# Fitting a minibinder to dihydrodipicolinate reductase

Target, dihydrodipicolinate reductase from Alphaproteobacteria (possibly one domain): MFLTAIIAAATLQSSGMDALLQYDLHVSAPSAEYTVSFHEDGTYSSDVGIHGTWEVVDGELCTTRSTGEHACEALMDVPAEAGTSWTGTNTAGEEVTFTLVER

Starting binder, 85 residues: SRREKFLEIKEKVKKLAEKLDKFVKEEKKKGTLSSLLVDFIFKHLDYVMDFLDNSDDPDDLDLLEKMYKNLEKQYKFAEEKVASQ

Computed backbone of the complex, before any changes:
């Protein structure tokens, strides 16, 4: 699961997409490890070939995979700094670690 | 050749995806895997097979190697869940 982890929303000051548009997102779980890049044109890609589109709808980051899978998750405001890390749970019940990494 | 390595890794990814698919289907019948984990794995396998059907560029070699490693992680994870039953 790429972006379907459930993350509690934080309303600090700026949208969580600022960070995701500046840094890559490293995703690590027992069942998978990959890096996702979000692009300003509304697409995303990864180092495992998975790609699709994204949009923010009502404070949620919604993604649609190129094969049609659609999911939305709460958009979390995180500091826009390399090394910023947080955890969530994917739909398979795994703990997932997210880390902002340099592009 | 690089094209030969590309075709080799595509075949390895396909075989591992098919092996995982078979394993999950059999364990689903036994009730040893949660429906959420089963659905999670099948959606990933659907993407993998679609990617393989559309991958003709040898520059995908590195992506395919990463995809293979992730299939191994996912298979190991599924095996561990079955064993914990």
């Amino acid at each position: 699961m790429f972006l379907t982890a459930i993350i509690a929303a934080a309303t600090l000051q700026s949208s969580g997409m600022d960070a995701l548009l500046q840094y890559d997102l490293h995703v690590s779980a027992p069942s998978a490890e990959y890096t996702v890049s979000f692009h300003e044109d509304g697409t995303y890609s990864s180092d495992v070939g998975i790609h699709g589109t994204w949009e923010v709808v009502d404070g949620e980051l919604c993604t649609t995979r190129s094969t049609g899978e659609h999911a939305c998750e709460a958009l979390m405001d995180v500091p826009a700094e390399a090394g910023t890390s947080w955890t969530g749970t994917n739909t398979a019940g795994e703990e997932v670690t997210f880390t902002l990494v340099e592009r | 050749s690089r094209r030969e390595k590309f075709l080799e890794i595509k075949e390895k990814v396909k075989k591992l995806a098919e092996k995982l698919d078979k394993f999950v289907k059999e364990e689903k019948k036994k009730g040893t895997l949660s429906s959420l984990l089963v659905d999670f794995i099948f959606k990933h396998l659907d993407y993998v097979m679609d990617f393989l059907d559309n991958s003709d560029d040898p520059d995908d070699l590195d992506l395919l190697e990463k995809m293979y490693k992730n299939l191994e992680k996912q298979y190991k994870f599924a095996e561990e869940k079955v064993a914990s039953q």

Binder helix 2 lies against the target's strand residues Gly49, Ile50 and Arg65 and reaches Asn90 and Ala92. Helix 3 covers target Asp47, Val48 and the loop-to-strand stretch from Pro30 to Glu33.

All structures and substitution effects here are computed, not measured. Each round alters the current lead, the best binder so far, and a variant is carried forward only if it outscores that lead.

## Round 1

On helix 3, Leu63 rests on target Val48 and Gly49, and Gln74 on Ser31. What happens with aspartate in place of Leu63 and leucine in place of Gln74?

Result: The variant scores far below the starting design and has no reliable pose. A charge against nonpolar Val48 may be costly, though either substitution could be responsible.

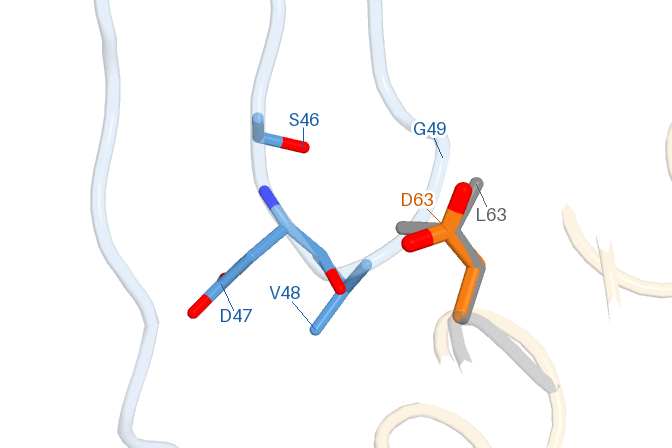
Aspartate in place of Leu63, overlaid on the earlier pose near target Val48 and Gly49, with the old side chain gray, the new orange and target residues blue. Only one of the repeated predictions is pictured each time, with dashes for its possible hydrogen bonds; the text follows the consensus of the predictions, so the two can differ.

## Round 2

Tyr47 on helix 2 hydrogen-bonds to the target backbone at Gly49 and Ile50 and contacts Arg65. How do aspartate in place of Tyr47 and arginine in place of Gln74, beside target Ser31, fare?

Result: They are predicted to impair binding severely, leaving placement uncertain. Aspartate probably cannot cover the strand as a ring does.

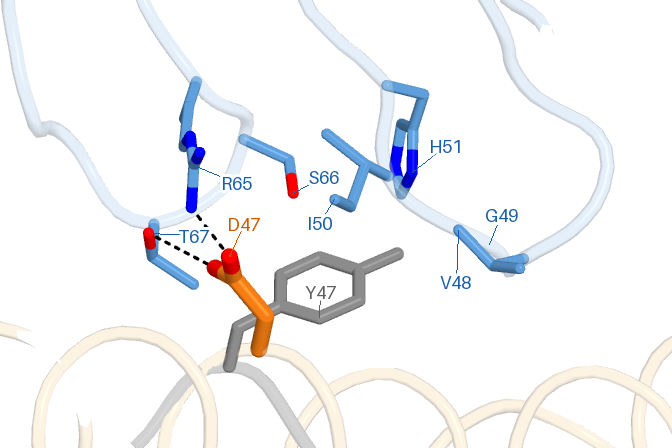
Aspartate in place of Tyr47, near target Gly49, Ile50 and Arg65.

## Round 3

Phe40 on helix 2 touches target Met1, Asn90 and Ala92, while Lys73 on helix 3 touches Ser31 and Ala32. What about valine in place of Phe40 and tyrosine in place of Lys73?

Result: This variant is predicted to bind more weakly. The binder shifts, bringing Val40 to target Gly49 and Ile50 and Tyr73 to His51. The smaller valine may fail to anchor the original arrangement.

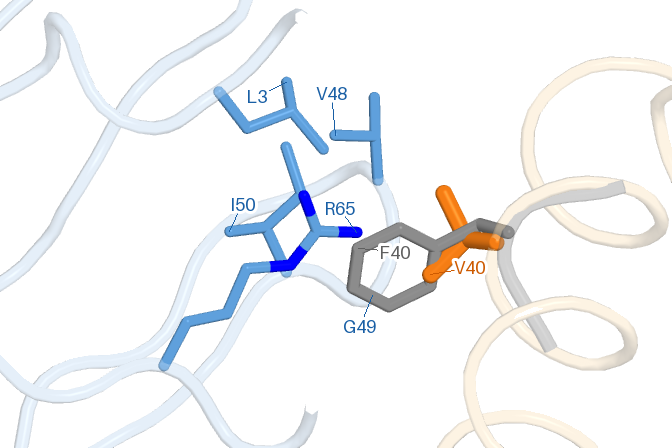
Valine in place of Phe40 near target Gly49 and Ile50, with the old binder overlaid on the new pose.

## Round 4

Leu36 on helix 2 only grazes target Thr91, and Lys73 lies on Ser31 and Ala32. What follows from alanine in place of Leu36 and methionine in place of Lys73?

Result: The pair is predicted to stabilize the complex greatly and becomes the current lead. Ala36 stays peripheral, while Met73 adds target Glu33 to its contacts. A flexible, uncharged chain may settle here more readily than lysine, though alanine could also contribute.

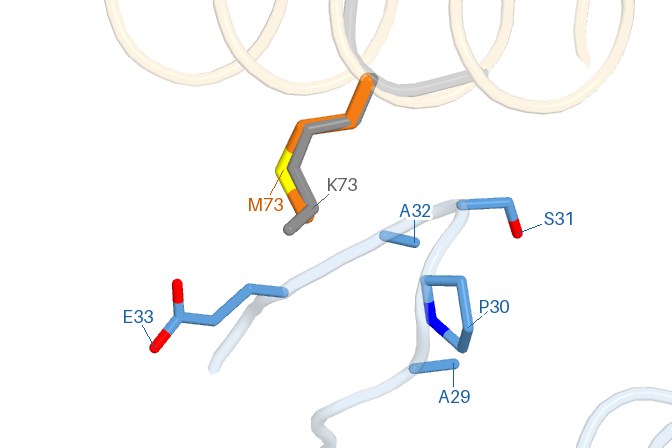
Methionine in place of Lys73, near target Ser31, Ala32 and Glu33.

## Round 5

On helix 2, Leu37 brushes target Ala92 and Phe40 sits against Asn90 and Ala92. How does the complex respond to tryptophan in place of Leu37 and tyrosine in place of Phe40?

Result: The variant scores far below the current lead, with no dependable pose. Two larger side chains may crowd the target's Ala92 loop.

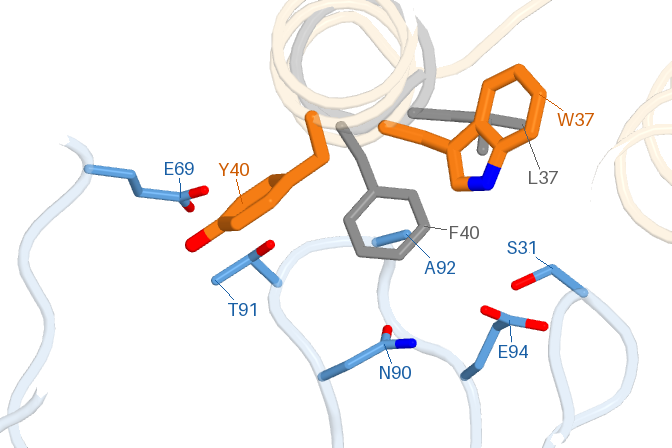
Tryptophan in place of Leu37 and tyrosine in place of Phe40, overlaid on the earlier pose near target Asn90 and Ala92.

## Round 6

Along helix 2, Lys43 meets target Glu69 and Phe51 covers Gly49. What do tyrosine in place of Lys43 and methionine in place of Phe51 do?

Result: Predicted binding is much weaker. Tyr43 hardly reaches Glu69 and Met51 keeps no steady contact, losses that apparently outweigh a new salt bridge from binder Lys69 to target Glu33.

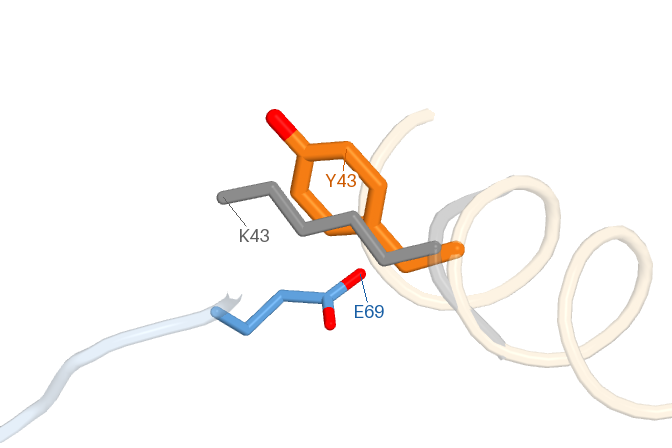
Tyrosine in place of Lys43, near target Glu69.

## Round 7

On helix 3, Asn70 hydrogen-bonds to the backbone of target Glu33, and Met73 spans Ser31 to Glu33. How do aspartate in place of Asn70 and threonine in place of Met73 compare?

Result: They are predicted to destabilize the complex sharply, and no clear pose emerges. Aspartate lacks asparagine's hydrogen-bond donor and brings negative charge near Glu33, while threonine has less reach. Either could matter.

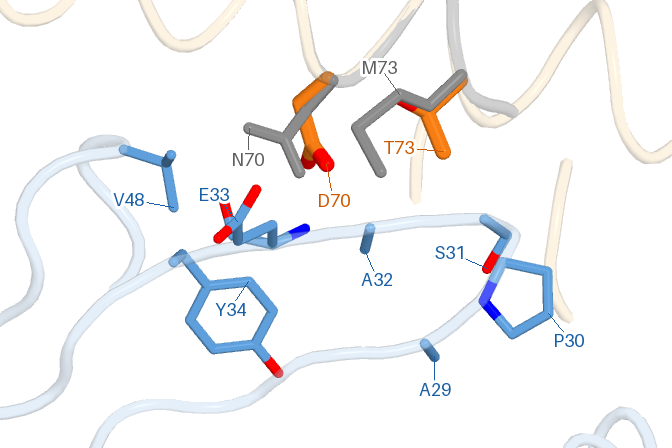
Aspartate in place of Asn70 and threonine in place of Met73, overlaid on the earlier pose near target Ser31 to Glu33.

## Round 8

Gln74 skims target Ser31, and Phe77, further along helix 3, lies on Pro30, Ser31 and Glu94. What comes of glutamate in place of Gln74 and serine in place of Phe77?

Result: The design scores far below the current lead and cannot be placed reliably. Losing the ring against Pro30 is a plausible cause, as is the added charge.

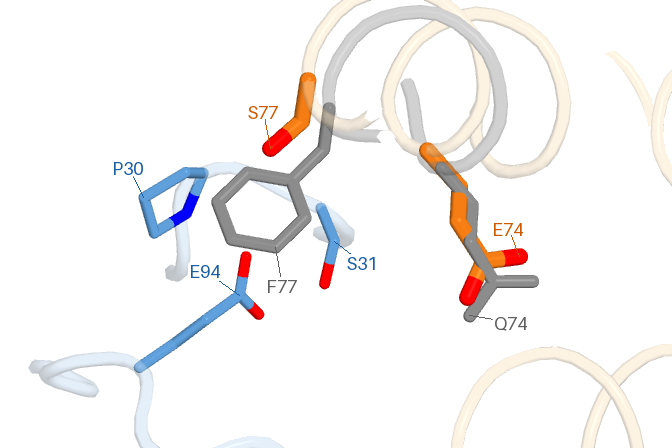
Glutamate in place of Gln74 and serine in place of Phe77, near target Pro30, Ser31 and Glu94.

## Round 9

Leu63 covers target Val48 and Gly49, while Phe77 covers Pro30, Ser31 and Glu94. What about lysine in place of Leu63 and tyrosine in place of Phe77?

Result: A large loss of binding is predicted, with an unresolved pose. Both charged residues tried at 63 accompany steep drops, suggesting that this patch disfavors charge, though neither is tested alone.

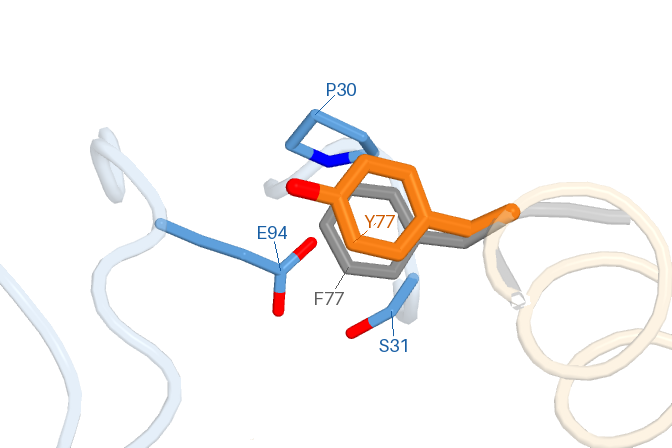
Tyrosine in place of Phe77, overlaid on the earlier pose near target Pro30, Ser31 and Glu94.

## Round 10

Lys43 touches target Glu69, His44 grazes Arg65, Leu63 covers Val48 and Gly49, and Phe77 meets Pro30, Ser31 and Glu94. What happens with isoleucine in place of Lys43, asparagine in place of His44, threonine in place of Leu63 and tryptophan in place of Phe77?

Result: Together they are predicted to improve binding, giving a new current lead. Ile43 and Asn44 keep similar contacts, and Thr63 retains only Val48. Trp77 adds target Ala92 and a hydrogen bond to Glu94, while binder Leu37 settles onto Ala92. No one substitution can be credited.

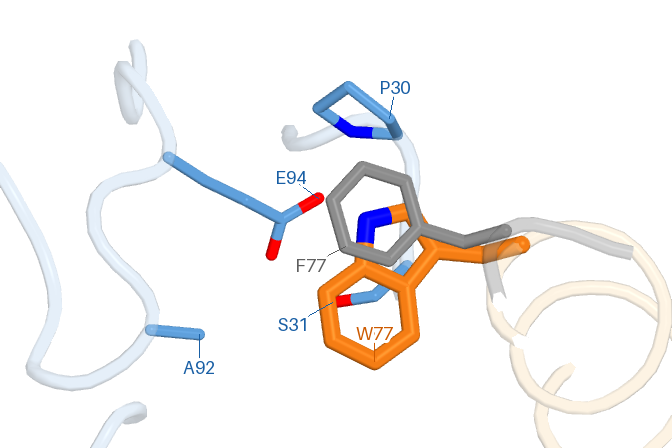
Tryptophan in place of Phe77, near target Pro30, Ser31, Ala92 and Glu94.

## Round 11

Met49 on helix 2 has no steady target contact, and Met67 on helix 3 brushes target Val48 and Gly49. How do phenylalanine in place of Met49 and isoleucine in place of Met67 fare?

Result: The variant scores above the current lead and replaces it. Ile67 nestles against Val48, a natural hydrophobic pairing, and binder Lys69 forms a salt bridge with target Glu33. Phe49 stays off the interface, so any effect it has is probably indirect.

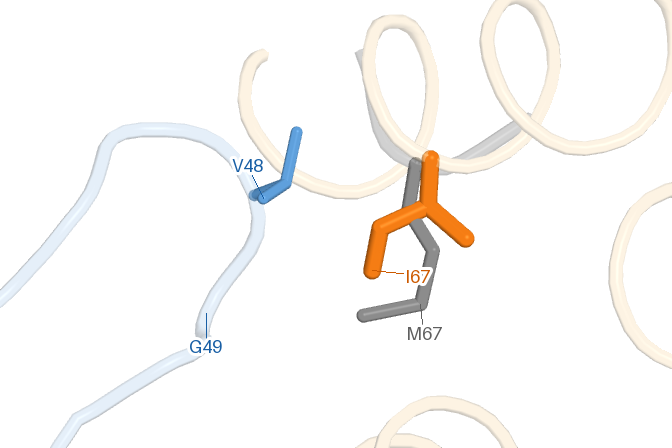
Isoleucine in place of Met67, near target Val48 and Gly49.

## Round 12

Asp46 on helix 2 sits close to the like-charged target Glu69, and Ile67 rests on Val48. What follows from histidine in place of Asp46 and phenylalanine in place of Ile67?

Result: Much weaker binding is predicted. His46 touches target Thr67 and hydrogen-bonds to Glu69, Phe67 keeps Val48, and binder Tyr47 gains backbone hydrogen bonds, although Leu37 leaves target Ala92. These mostly favorable contacts do not explain the drop.

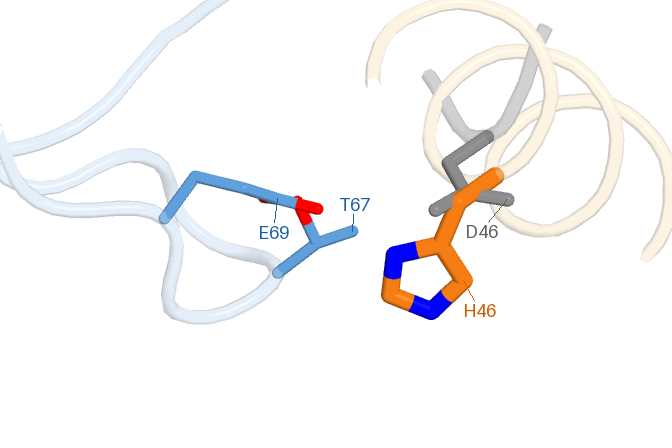
Histidine in place of Asp46, near target Thr67 and Glu69.

## Round 13

Met73 spans target Ser31 to Glu33, and Trp77 touches Pro30, Ser31, Ala92 and Glu94. What do isoleucine in place of Met73 and tyrosine in place of Trp77 do?

Result: They are predicted to destabilize the complex. Ile73 reaches only Ser31. Tyr77 still hydrogen-bonds to Glu94 but, like binder Leu37, loses Ala92. As with threonine earlier, a branched side chain at 73 may be too short.

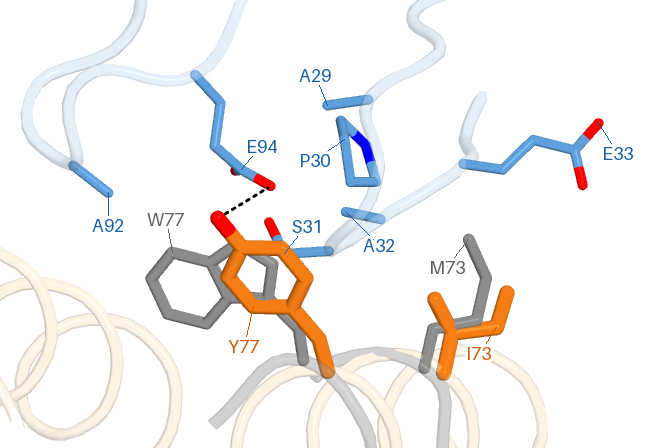
Isoleucine in place of Met73 and tyrosine in place of Trp77, near target Pro30 to Glu33 and Glu94.

## Round 14

Asn44 now touches target Phe2, and Thr63 touches Val48. How do leucine in place of Asn44 and valine in place of Thr63 compare?

Result: The pair scores below the current lead. Leu44 moves to target Met1, Val63 keeps Val48, and binder Tyr47 gains backbone hydrogen bonds. The contacts offer no clear cause, but both substitutions remove polar groups that may suit partly exposed positions.

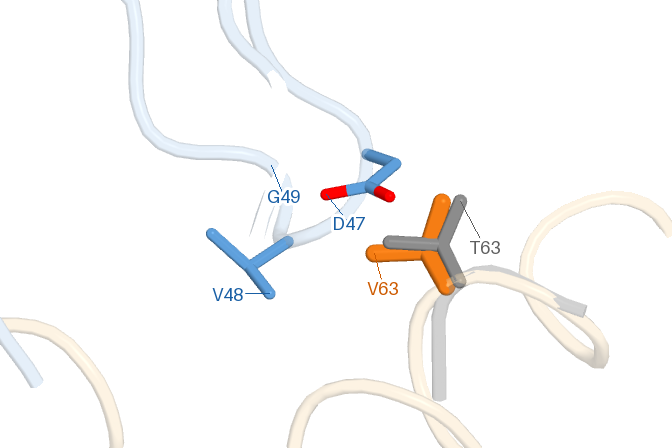
Valine in place of Thr63, near target Asp47, Val48 and Gly49.

## Round 15

Phe51 lies on target Gly49, and Lys69 on helix 3 pairs with target Glu33. What comes of histidine in place of Phe51 and glutamate in place of Lys69?

Result: Predicted binding is essentially unchanged, and the current lead stays. His51 only skims Gly49, and the binder's salt bridges from positions 69 and 66 to target Glu33 and Asp47 disappear. These charge pairs seem dispensable.

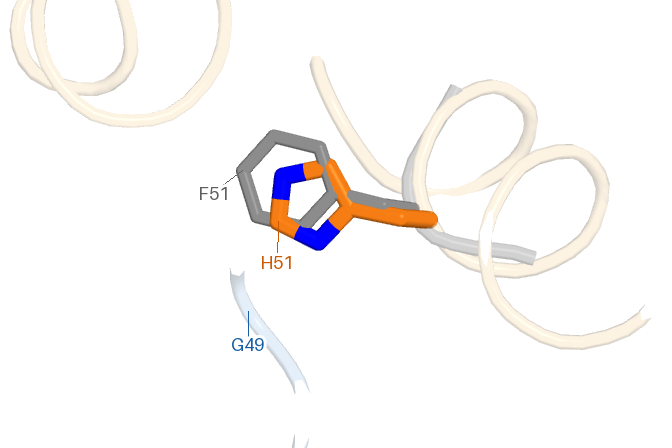
Histidine in place of Phe51, near target Gly49.

## Round 16

Ile43 contacts target Glu69, while Trp77 covers Pro30, Ser31 and Ala92 and hydrogen-bonds to Glu94. What about lysine in place of Ile43 and phenylalanine in place of Trp77, both original residues?

Result: The variant scores level with the current lead and is not kept. Lys43 still meets Glu69, and Phe77 gives up Ala92 and the hydrogen bond. Round 10's gain may therefore owe more to Asn44 or Thr63.

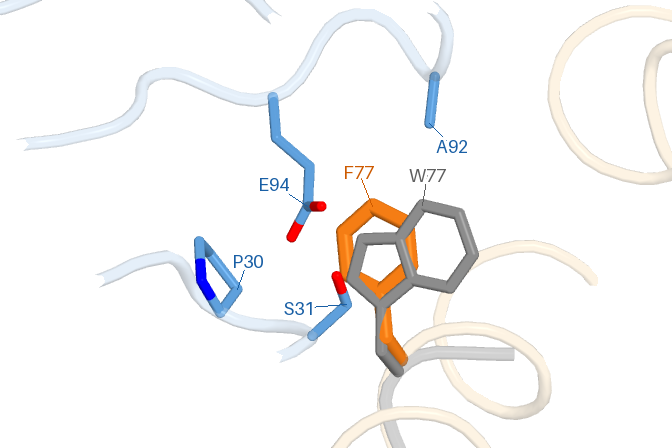
Phenylalanine in place of Trp77, near target Pro30, Ser31, Ala92 and Glu94.

## Round 17

Phe40 touches target Met1, Asn90 and Ala92, and Tyr47 now lies on Val48 and Ile50. What happens with histidine in place of Phe40 and phenylalanine in place of Tyr47?

Result: Predicted stability hardly moves, so the current lead stands. His40 keeps only Ala92, while Phe47 covers Val48, Gly49 and Ile50. The ring at 47 probably matters more than its hydroxyl.

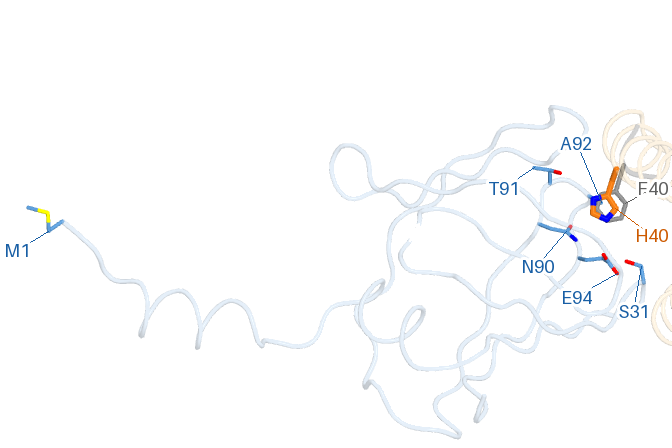
Histidine in place of Phe40, near target Met1, Asn90 and Ala92.

## Round 18

Leu37 rests on target Ala92, and Gln74 brushes Ser31. How do valine in place of Leu37 and alanine in place of Gln74 fare?

Result: This design is predicted to bind more tightly and becomes the current lead. Val37 only grazes Ala92, Ala74 makes a backbone-to-backbone hydrogen bond with Ser31, and binder Tyr47 bonds to the backbone of target Val48. Smaller side chains may let the helices approach more closely.

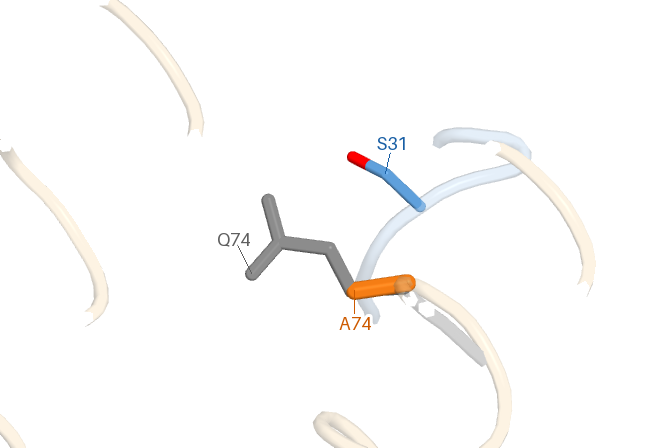
Alanine in place of Gln74, near target Ser31.

## Round 19

Phe40 touches target Asn90 and Ala92, Ile43 touches Glu69, Asn44 hydrogen-bonds to Arg65, and Asn70 contacts Ala32 and bonds to the Glu33 backbone. What follows from isoleucine in place of Phe40, proline in place of Ile43, aspartate in place of Asn44 and methionine in place of Asn70?

Result: The set is predicted to impair binding heavily and yields no trustworthy pose. Proline may kink helix 2, and methionine cannot supply Asn70's hydrogen bond, but the causes cannot be separated.

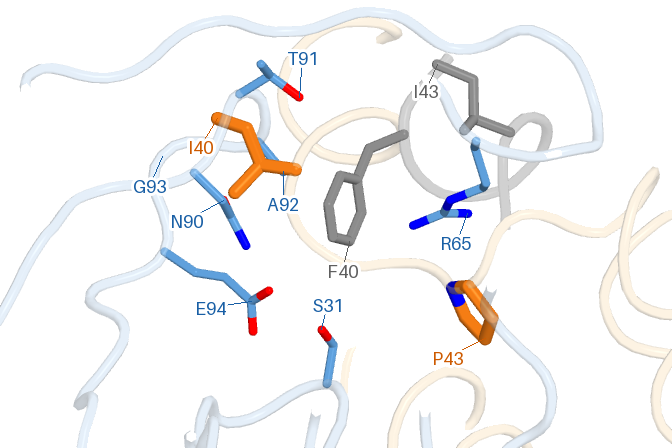
Isoleucine in place of Phe40 and proline in place of Ile43, overlaid on the earlier pose near target Arg65, Asn90 and Ala92.

## What this target wants

The best design comes from round 18. It scores far above the start and has a confidently predicted interface.

Final binder: SRREKFLEIKEKVKKLAEKLDKFVKEEKKKGTLSSAVVDFIFINLDYVFDFLDNSDDPDDLDTLEKIYKNLEMAYKWAEEKVASQ

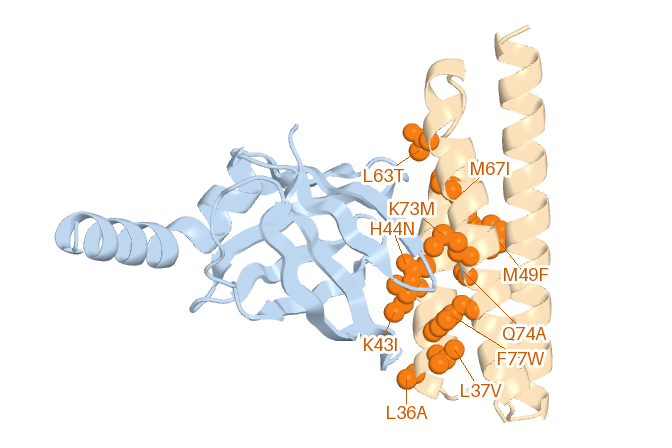
The final complex, with the target pale blue, the binder pale orange and side chains that differ from the start as orange spheres.

Substitutions always come in groups, so each preference is an inference. On helix 3, the predictions favor asparagine at 70 to bond with the target's Glu33 backbone, methionine at 73 across Ser31 to Glu33, a small residue at 74, and tryptophan or phenylalanine at 77 against Pro30. Target Val48 suits compact, uncharged partners such as threonine at 63 and isoleucine at 67.

On helix 2, they favor tyrosine or phenylalanine at 47 over target Gly49 and Ile50, phenylalanine or histidine at 40 beside Ala92, asparagine at 44 near Arg65, and modest side chains at 36 and 37. Binder positions 43 and 69 allow some choice.

The predictions argue against charge at 63, bulk at 74, short branched residues at 73, losing the rings at 40, 47 or 77, and proline within helix 2. Added hydrogen bonds or salt bridges do not by themselves assure better predicted binding.